Student: I'm trying to learn what makes a binder better against one target, the UPF0102 protein CWT12_08075 from Actinomyces. The target sequence is: MPTAPPSPAAALPSAAVAPPDDPGSEGSPGTDSRRLIGQRGEAIAARYLTDLGWRILDRNWRPGPGLRGEIDVVALEPRPTGPGVLVIVEVKTRTSAVAGPPAAAVGPLKLLRLRSLAVACAAAHSVPHSALRLDVVSVELRAGRPALLRHHRGVGD
The starting design is a 70-residue minibinder: SYSVVIEIPIGKDKNGNIKYETIVVIAETKEEVKEVLEQLKGKKLRVRVYGENGIIYELYDANVEKYYKQ

In silico complex, binder last:
């Protein structure tokens, strides 16, 4: 029966426990703020997925040689029976200074890249899974108000 | 913090599975959760509230009369 305990590393993703490297190497001040906004949105998305009972396997995962890009969140969505679904999550974040939610769309070139990264990621993570899926989570940070998040499952399917 | 998860069915995908739009309000306090739930009263939505120890409660239908209890 269900005796597969979660690993301690899966309960406390490294990005949630320790901040990433010093951002002092970024370019302009506007780029600095966008990086911090993105990091907060990603942390919110990862916490939300954990709240759903998903397991965070990795964050900001990069492939080995031969591929370029990064996966924001790698997670396993549990199923009632059998192996879970390995989900590659693209997180899009913006502030609420401008009206409207962040766009959920992923362009065709980005989608193609994410699909290639997903295959490489599945090979690199030796976790049983019944399917591979791409999701988008958009996060709107709102000053003085709770953040809003939208979860779009199965983009490009 | 708390995830107030609101699921709205919007159709079916290419395989016939129910497709959802999921909207989540990330609340920092129980009071903020209560405020969100009050705004949802009378709506036909499935709402789940998650806290540190998993799901706190689940609301299924327009009359949100049972929410966040100790």
């Amino acid at each position: 029966m269900p005796t597969a305990p979660p690993s301690p590393a899966a309960a406390l993703p490294s990005a949630a426990v320790a901040p990433p490297d010093d951002p002092g190497s970024e370019g302009s001040p506007g780029t600095d703020s966008r990086r911090l906004i993105g990091q907060r949105g990603e942390a919110i998305a990862a916490r939300y997925l954990t709240d759903l009972g998903w397991r965070i396997l990795d964050r900001n995962w990069r492939p080995g040689p031969g591929l370029r890009g990064e996966i924001d969140v790698v997670a396993l969505e549990p199923r009632p029976t059998g192996p879970g679904v390995l989900v590659i999550v693209e997180v899009k974040t913006r502030t609420s200074a401008v009206a409207g939610p962040p766009a959920a769309a992923v362009g065709p070139l980005k989608l193609l890249r994410l699909r290639s990264l997903a295959v490489a990621c599945a090979a690199a993570h030796s976790v049983p899974h019944s399917a591979l899926r791409l999701d988008v989570v958009s996060v709107e940070l709102r000053a003085g108000r709770p953040a809003l998040l939208r979860h779009h499952r199965g983009v490009g399917d | 913090s708390y995830s107030v998860v609101i699921e709205i069915p919007i159709g079916k995908d290419k395989n016939g599975n129910i497709k959802y739009e999921t909207i989540v309000v990330i609340a920092e306090t129980k009071e903020e959760v209560k405020e969100v739930l009050e705004q949802l009263k009378g709506k036909k939505l499935r709402v789940r509230v998650y806290g540190e120890n998993g799901i706190i409660y689940e609301l299924y239908d327009a009359n949100v009369e049972k929410y966040y209890k100790q």
How does it sit?

Tutor: One caution first: every structure and every outcome here is computed by a prediction model, and nobody has measured binding. In the modelled complex, the binder's second strand lies along the target's strand from Ala147 to Arg153. Binder residues Thr22, Val24 and Ile26 pair backbone to backbone with the target's His151, Leu149 and Ala147. Around that core, the binder's Glu21 forms a salt bridge with the target's Arg150, Val25 covers Pro146 and Leu148, and Ile26 also reaches Ile44. The rest of the site is a target helix: the binder's Ser1 hydrogen-bonds to Arg47, Ser3 to Asp51, Val5 rests against Tyr48, and Tyr50 lies against Asp51 and Leu52.

Student: Start with the first strand. What does serine 3 to lysine do?

Tutor: It is predicted to bind much worse, so the starting design remains the current lead. Serine's hydrogen bond to the target's Asp51 has no dependable replacement, because the model can't settle on a placement for this design. Lysine's positive charge should suit Asp51, so charge doesn't explain the loss; its longer chain may simply be hard to fit there.

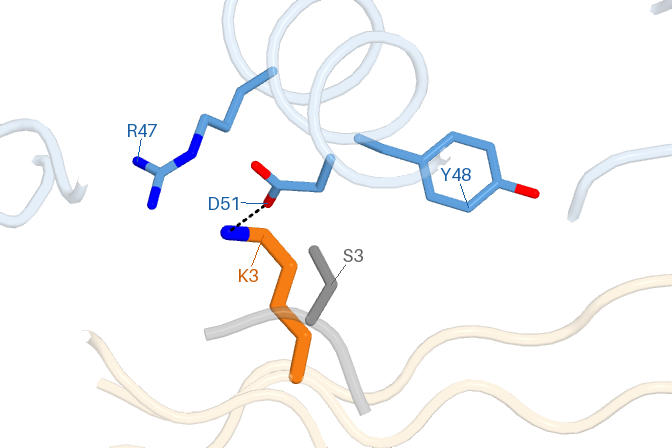
Binder serine 3 to lysine, near the target's Arg47, Tyr48 and Asp51, with the old side chain in gray, the new one in orange and the target in blue. Throughout, dashed lines are the polar contacts of just the one model drawn; only those that persist from model to model count as bonds in the text.

Student: What if serine 3 becomes tyrosine, together with glutamate 32 to glutamine on the first helix?

Tutor: That pair is inferior by the score, and the lead stays. Serine 3 had its hydrogen bond to the target's Asp51, while glutamate 32 only grazed Pro146. The new placement is too uncertain to read contacts from. Tyrosine's bulk may be the problem, as lysine's length may be, but the two mutations came together and can't be separated.

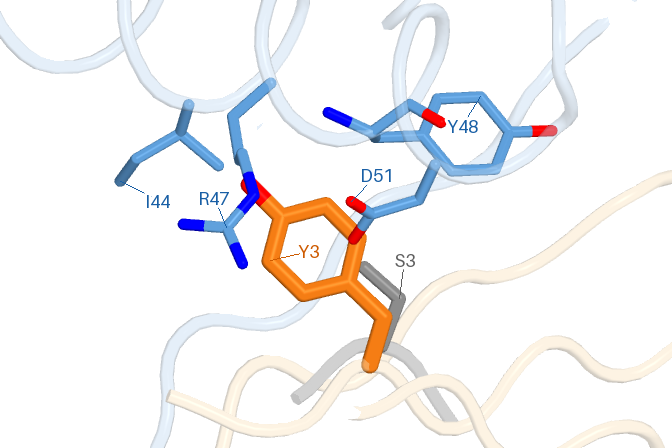
Binder serine 3 to tyrosine, laid onto the earlier pose near the target's Ile44, Arg47, Tyr48 and Asp51.

Student: On the second strand, how about glutamate 21 to lysine?

Tutor: Predicted to be deleterious, so it isn't kept. Glutamate 21 forms the salt bridge with the target's Arg150. Lysine puts a positive charge opposite another positive charge, and repulsion is the likely reason the model no longer finds a pose it trusts.

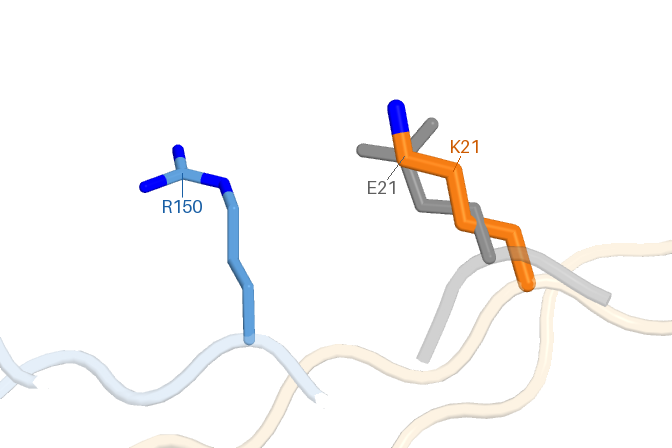
Binder glutamate 21 to lysine, beside the target's Arg150.

Student: Now two changes among aliphatic residues: valine 5 to isoleucine and isoleucine 26 to leucine.

Tutor: By the score this design is far inferior, and the lead is unchanged. Valine 5 sits against the target's Tyr48; isoleucine 26 covers Ile44 and Ala147 and pairs with Ala147 through its backbone. No reliable pose replaces those contacts. All four side chains are greasy, so polarity isn't the issue; a tight fit that dislikes small changes of shape is possible, though which mutation does the harm is unknown.

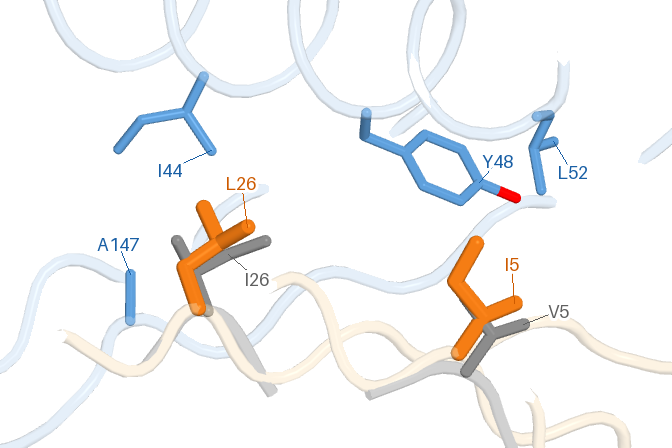
Binder valine 5 to isoleucine and isoleucine 26 to leucine, laid onto the earlier pose near the target's Ile44, Tyr48, Leu52 and Ala147.

Student: And the neighbours, valine 24 to isoleucine with valine 25 to alanine?

Tutor: This one is predicted to bind worse, and it is dropped. Valine 24 rests on the target's Tyr48 and Leu149, and valine 25 on Pro146 and Leu148. Alanine offers less surface to cover Pro146 and Leu148, which may contribute. Still, the pose is unreliable and the pair can't be split.

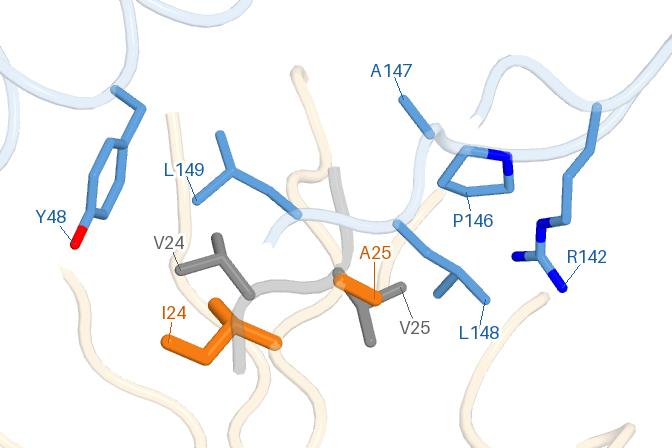
Binder valine 24 to isoleucine and valine 25 to alanine, near the target's Tyr48, Pro146, Leu148 and Leu149.

Student: Back to position 21: glutamate 21 to arginine?

Tutor: Strongly deleterious, according to the prediction; the lead stands. The salt bridge with the target's Arg150 is again replaced by two like charges, and again no trustworthy placement emerges. Lysine and arginine both fail here, which fits repulsion as the cause.

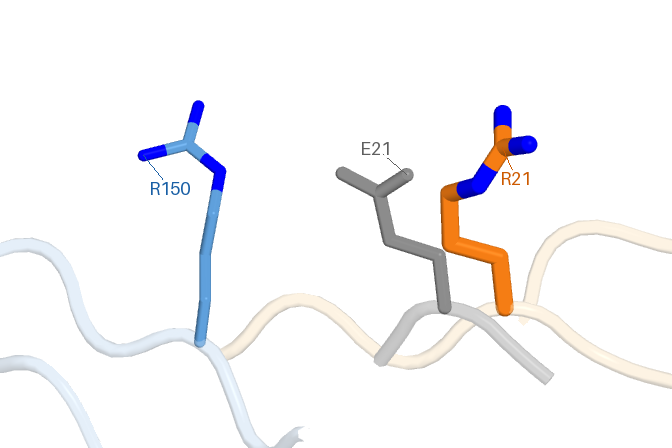
Binder glutamate 21 to arginine, facing the target's Arg150.

Student: What about a charge next to the greasy patch, valine 25 to arginine?

Tutor: It scores as far inferior and is not carried forward. Valine 25 covers the target's Pro146 and Leu148, both nonpolar. A charged arginine probably pays a price for sitting against them, and the model loses its confident pose.

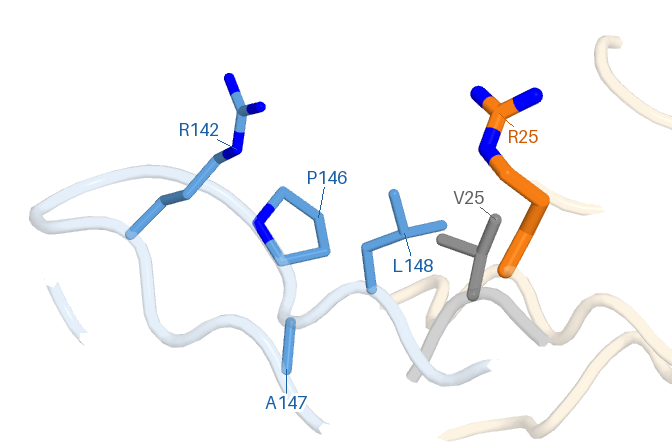
Binder valine 25 to arginine, near the target's Arg142, Pro146, Ala147 and Leu148.

Student: Isoleucine 23 to valine looks gentler. Is it?

Tutor: Yes, the prediction calls it neutral, and with no gain the current lead stays. Both side chains pack against the target's Arg150. Valine is slightly smaller but equally nonpolar, so the contact likely survives the trim.

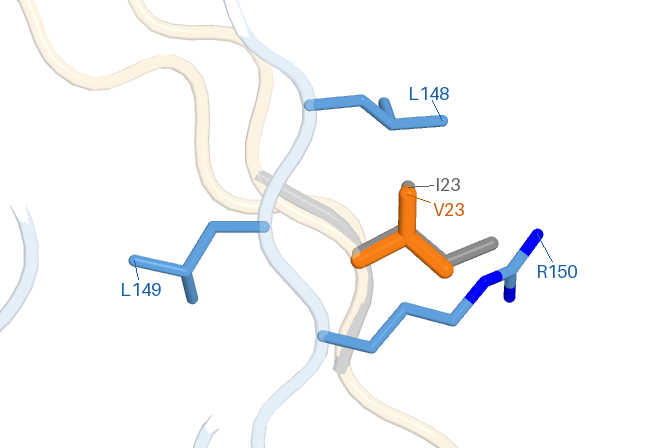
Binder isoleucine 23 to valine, near the target's Leu148, Leu149 and Arg150.

Student: On the third strand, what does tyrosine 50 to phenylalanine do?

Tutor: It is far superior by the score and becomes the current lead. Tyrosine 50 lies against the target's Asp51 and Leu52; phenylalanine keeps Asp51 but not Leu52. The binder also shifts, and its Thr22 now touches the target's Tyr48 and hydrogen-bonds to Arg153. The lost hydroxyl had no hydrogen bond to the target, so removing it may cost little, but the contacts don't fully explain so large a gain.

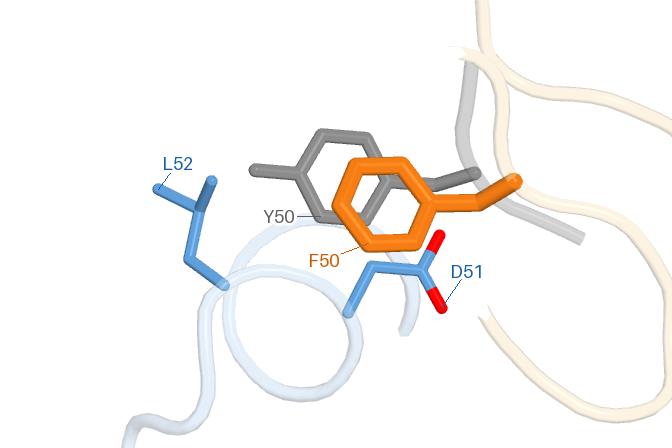
Binder tyrosine 50 to phenylalanine, with the old binder laid onto the new pose near the target's Asp51 and Leu52.

Student: With phenylalanine now at that position, try phenylalanine 50 to arginine.

Tutor: Predicted to bind far worse, so phenylalanine stays. Arginine could in principle attract the target's Asp51, yet the model finds no dependable pose. Losing the aromatic ring seems to matter more than gaining the charge.

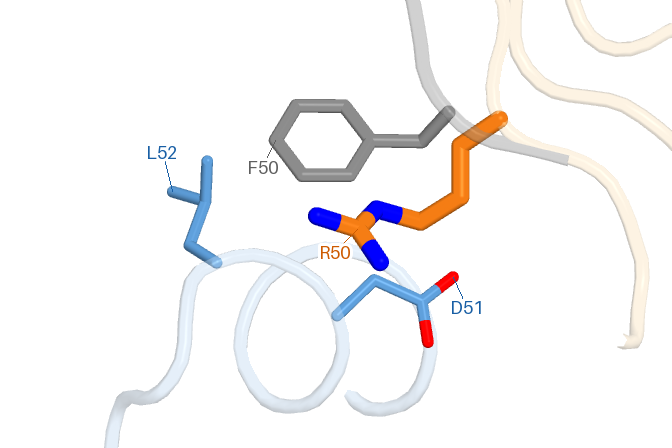
Binder phenylalanine 50 to arginine, near the target's Asp51 and Leu52.

Student: Next, isoleucine 26 to phenylalanine, with glutamate 28 to proline in the loop after it?

Tutor: Strongly deleterious by prediction, and rejected. Phenylalanine 26 still covers the target's Ile44 and Ala147 and adds Leu149, but the backbone hydrogen bond to Ala147 goes. Residue 28 swaps a faint touch on Arg40 for one on Pro146. The binder shifts, losing Thr22's hydrogen bond to Arg153 and Val25's contact with Pro146. The larger ring may push the strand away, though proline could share the blame.

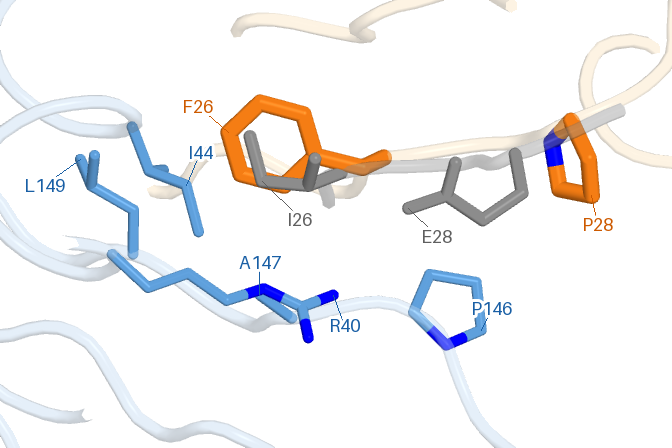
Binder isoleucine 26 to phenylalanine and glutamate 28 to proline, near the target's Arg40, Ile44, Pro146, Ala147 and Leu149.

Student: Away from the core, what about lysine 34 to glycine on the first helix?

Tutor: Neutral by the score, so the lead doesn't change. Neither residue holds a lasting contact with the target, which is the likely reason so little happens. The pose moves somewhat, and the binder's Phe50 picks up the target's Leu52, without a predicted benefit.

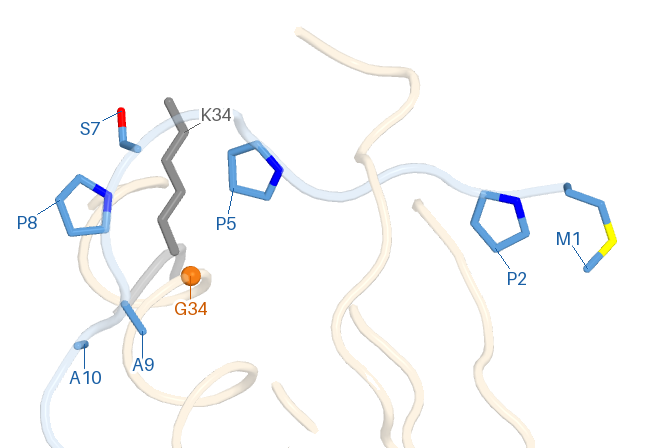
Binder lysine 34 to glycine, near the start of the target chain, including Met1, Pro2, Pro5 and Pro8.

Student: Does position 50 need a side chain at all? Try phenylalanine 50 to glycine.

Tutor: The predictions say it does: this design is far inferior, and the lead holds. Phenylalanine's packing on the target's Asp51 disappears with the ring, and no reliable pose remains. Glycine has nothing to cover that surface with, which is probably the cost.

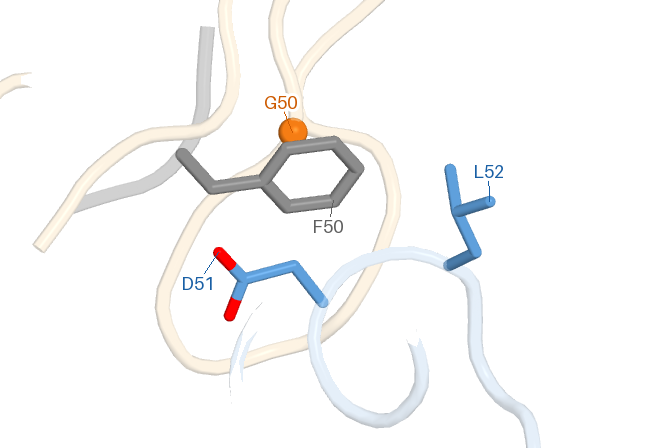
Binder phenylalanine 50 to glycine, near the target's Asp51 and Leu52.

Student: Now isoleucine 23 to leucine, along with valine 36 to threonine on the first helix.

Tutor: Together they are predicted to be beneficial, and this design becomes the current lead. In the previous lead, isoleucine 23 rested on the target's Leu12; leucine 23 packs on Arg150 instead. Valine 36 barely brushed Pro6, and threonine makes no lasting contact. The pose shifts too. Leucine's contact may help, but nothing here isolates it from the threonine.

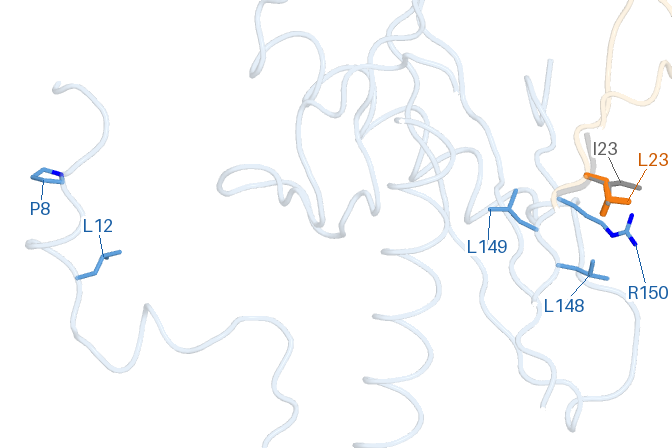
Binder isoleucine 23 to leucine, near the target's Pro8, Leu12, Leu148, Leu149 and Arg150.

Student: Position 26 again, this time alone: isoleucine 26 to tryptophan?

Tutor: It comes out far worse in predicted binding, and isoleucine is kept. Tryptophan holds the contacts with the target's Ile44 and Ala147, keeps the backbone hydrogen bond, and even adds Arg47. Elsewhere, the binder's Ser1 loses its backbone hydrogen bond to Arg47, and Val25 loses Leu148. The extra bulk probably disturbs its surroundings more than its own contacts repay.

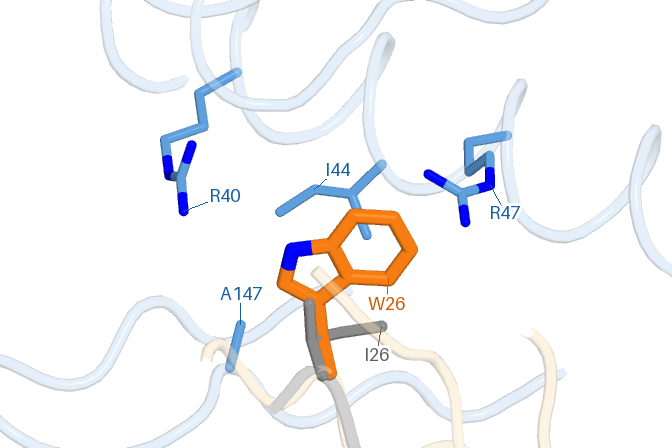
Binder isoleucine 26 to tryptophan, near the target's Arg40, Ile44, Arg47 and Ala147.

Student: And in the other direction, isoleucine 26 to valine?

Tutor: Predicted to be neutral, so the lead stays as it is. Valine keeps the backbone hydrogen bond and the packing on the target's Ala147 but gives up Ile44. A slightly smaller greasy side chain seems tolerable here.

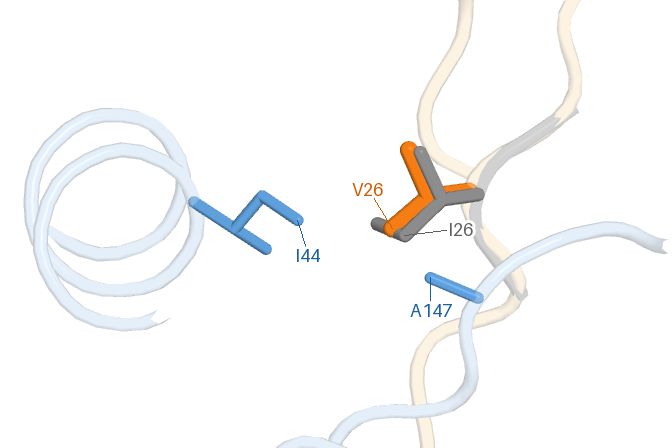
Binder isoleucine 26 to valine, with the old binder laid onto the new pose near the target's Ile44 and Ala147.

Student: What if two negative charges flip, glutamate 7 to lysine and glutamate 32 to lysine?

Tutor: The pair is strongly deleterious in the model and goes no further. Glutamate 7 lightly touched the target's Arg153, and glutamate 32 lightly touched Pro146; neither lysine makes a steady contact, and the binder adopts a different pose. Placing positive charge near Arg153 may be part of it, but the two changes can't be told apart.

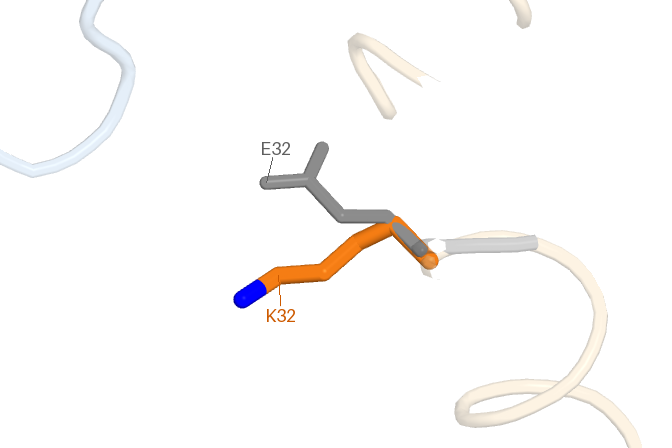
Binder glutamate 32 to lysine, with the old binder laid onto the new pose and no target residue close enough to be drawn.

Student: One more at position 3: serine 3 to asparagine?

Tutor: It is superior by the score and takes over as the current lead. In the previous lead, serine 3 only brushed the target's Asp51; asparagine hydrogen-bonds to it. The binder's Val5 also gains Tyr48, and Ile26 gains Leu148. Asparagine is polar yet still compact, which may be why it succeeds where lysine doesn't.

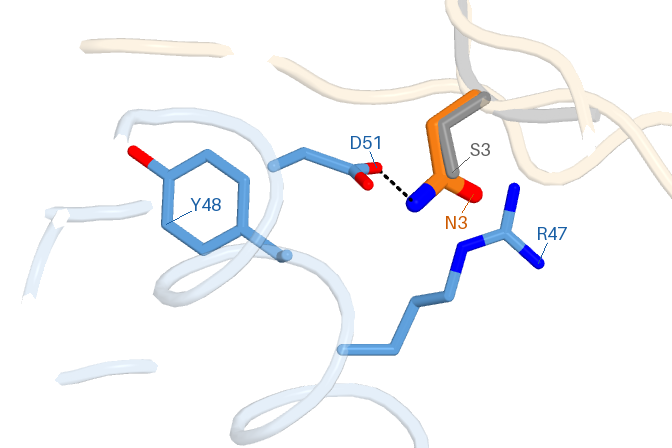
Binder serine 3 to asparagine, near the target's Arg47, Tyr48 and Asp51.

Student: So where does that leave us?

Tutor: That design is the overall best, predicted to be far better than the start, with a confident modelled interface. It carries asparagine 3, leucine 23, threonine 36 and phenylalanine 50. Its sequence is: SYNVVIEIPIGKDKNGNIKYETLVVIAETKEEVKETLEQLKGKKLRVRVFGENGIIYELYDANVEKYYKQ

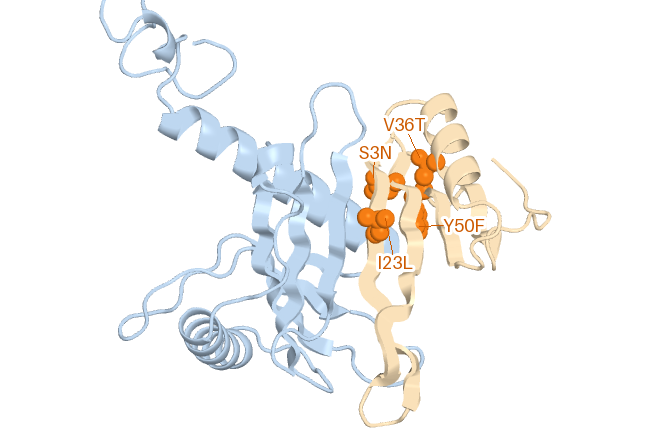
The whole final complex, with the target in pale blue, the binder in pale orange and the side chains that differ from the start as orange spheres.

Student: What does this target want from a binder?

Tutor: The predictions favor a strand, binder residues 21 to 26, paired with the target's strand from Ala147 to Arg153, plus support against its helix around Arg47 to Leu52.

At position 21, keep a negative charge for the target's Arg150; both positive replacements fail. At 23, aliphatic side chains suit: valine matches isoleucine, and leucine arrives with a gain it shares with threonine 36. At 24 and 25, valines cover Tyr48, Pro146, Leu148 and Leu149. Arginine at 25 is clearly disfavored, while the isoleucine and alanine changes were only tried together. At 26, isoleucine or valine works and tryptophan is too much; leucine and phenylalanine also sit in poor designs, but with partner mutations.

On the helix side, position 3 favors a compact polar residue, asparagine above serine, for Asp51. Lysine fails there, and tyrosine is doubtful because it came with another change. Position 50 wants an aromatic ring, phenylalanine well above tyrosine, and neither arginine nor glycine substitutes. Valine 5 supports Tyr48, though its one replacement was never tested alone.

Above all, avoid adding positive charge at 3, 21, 25 or 50, and don't assume that more contacts at one residue mean better predicted binding: tryptophan 26 gains a neighbour and still loses.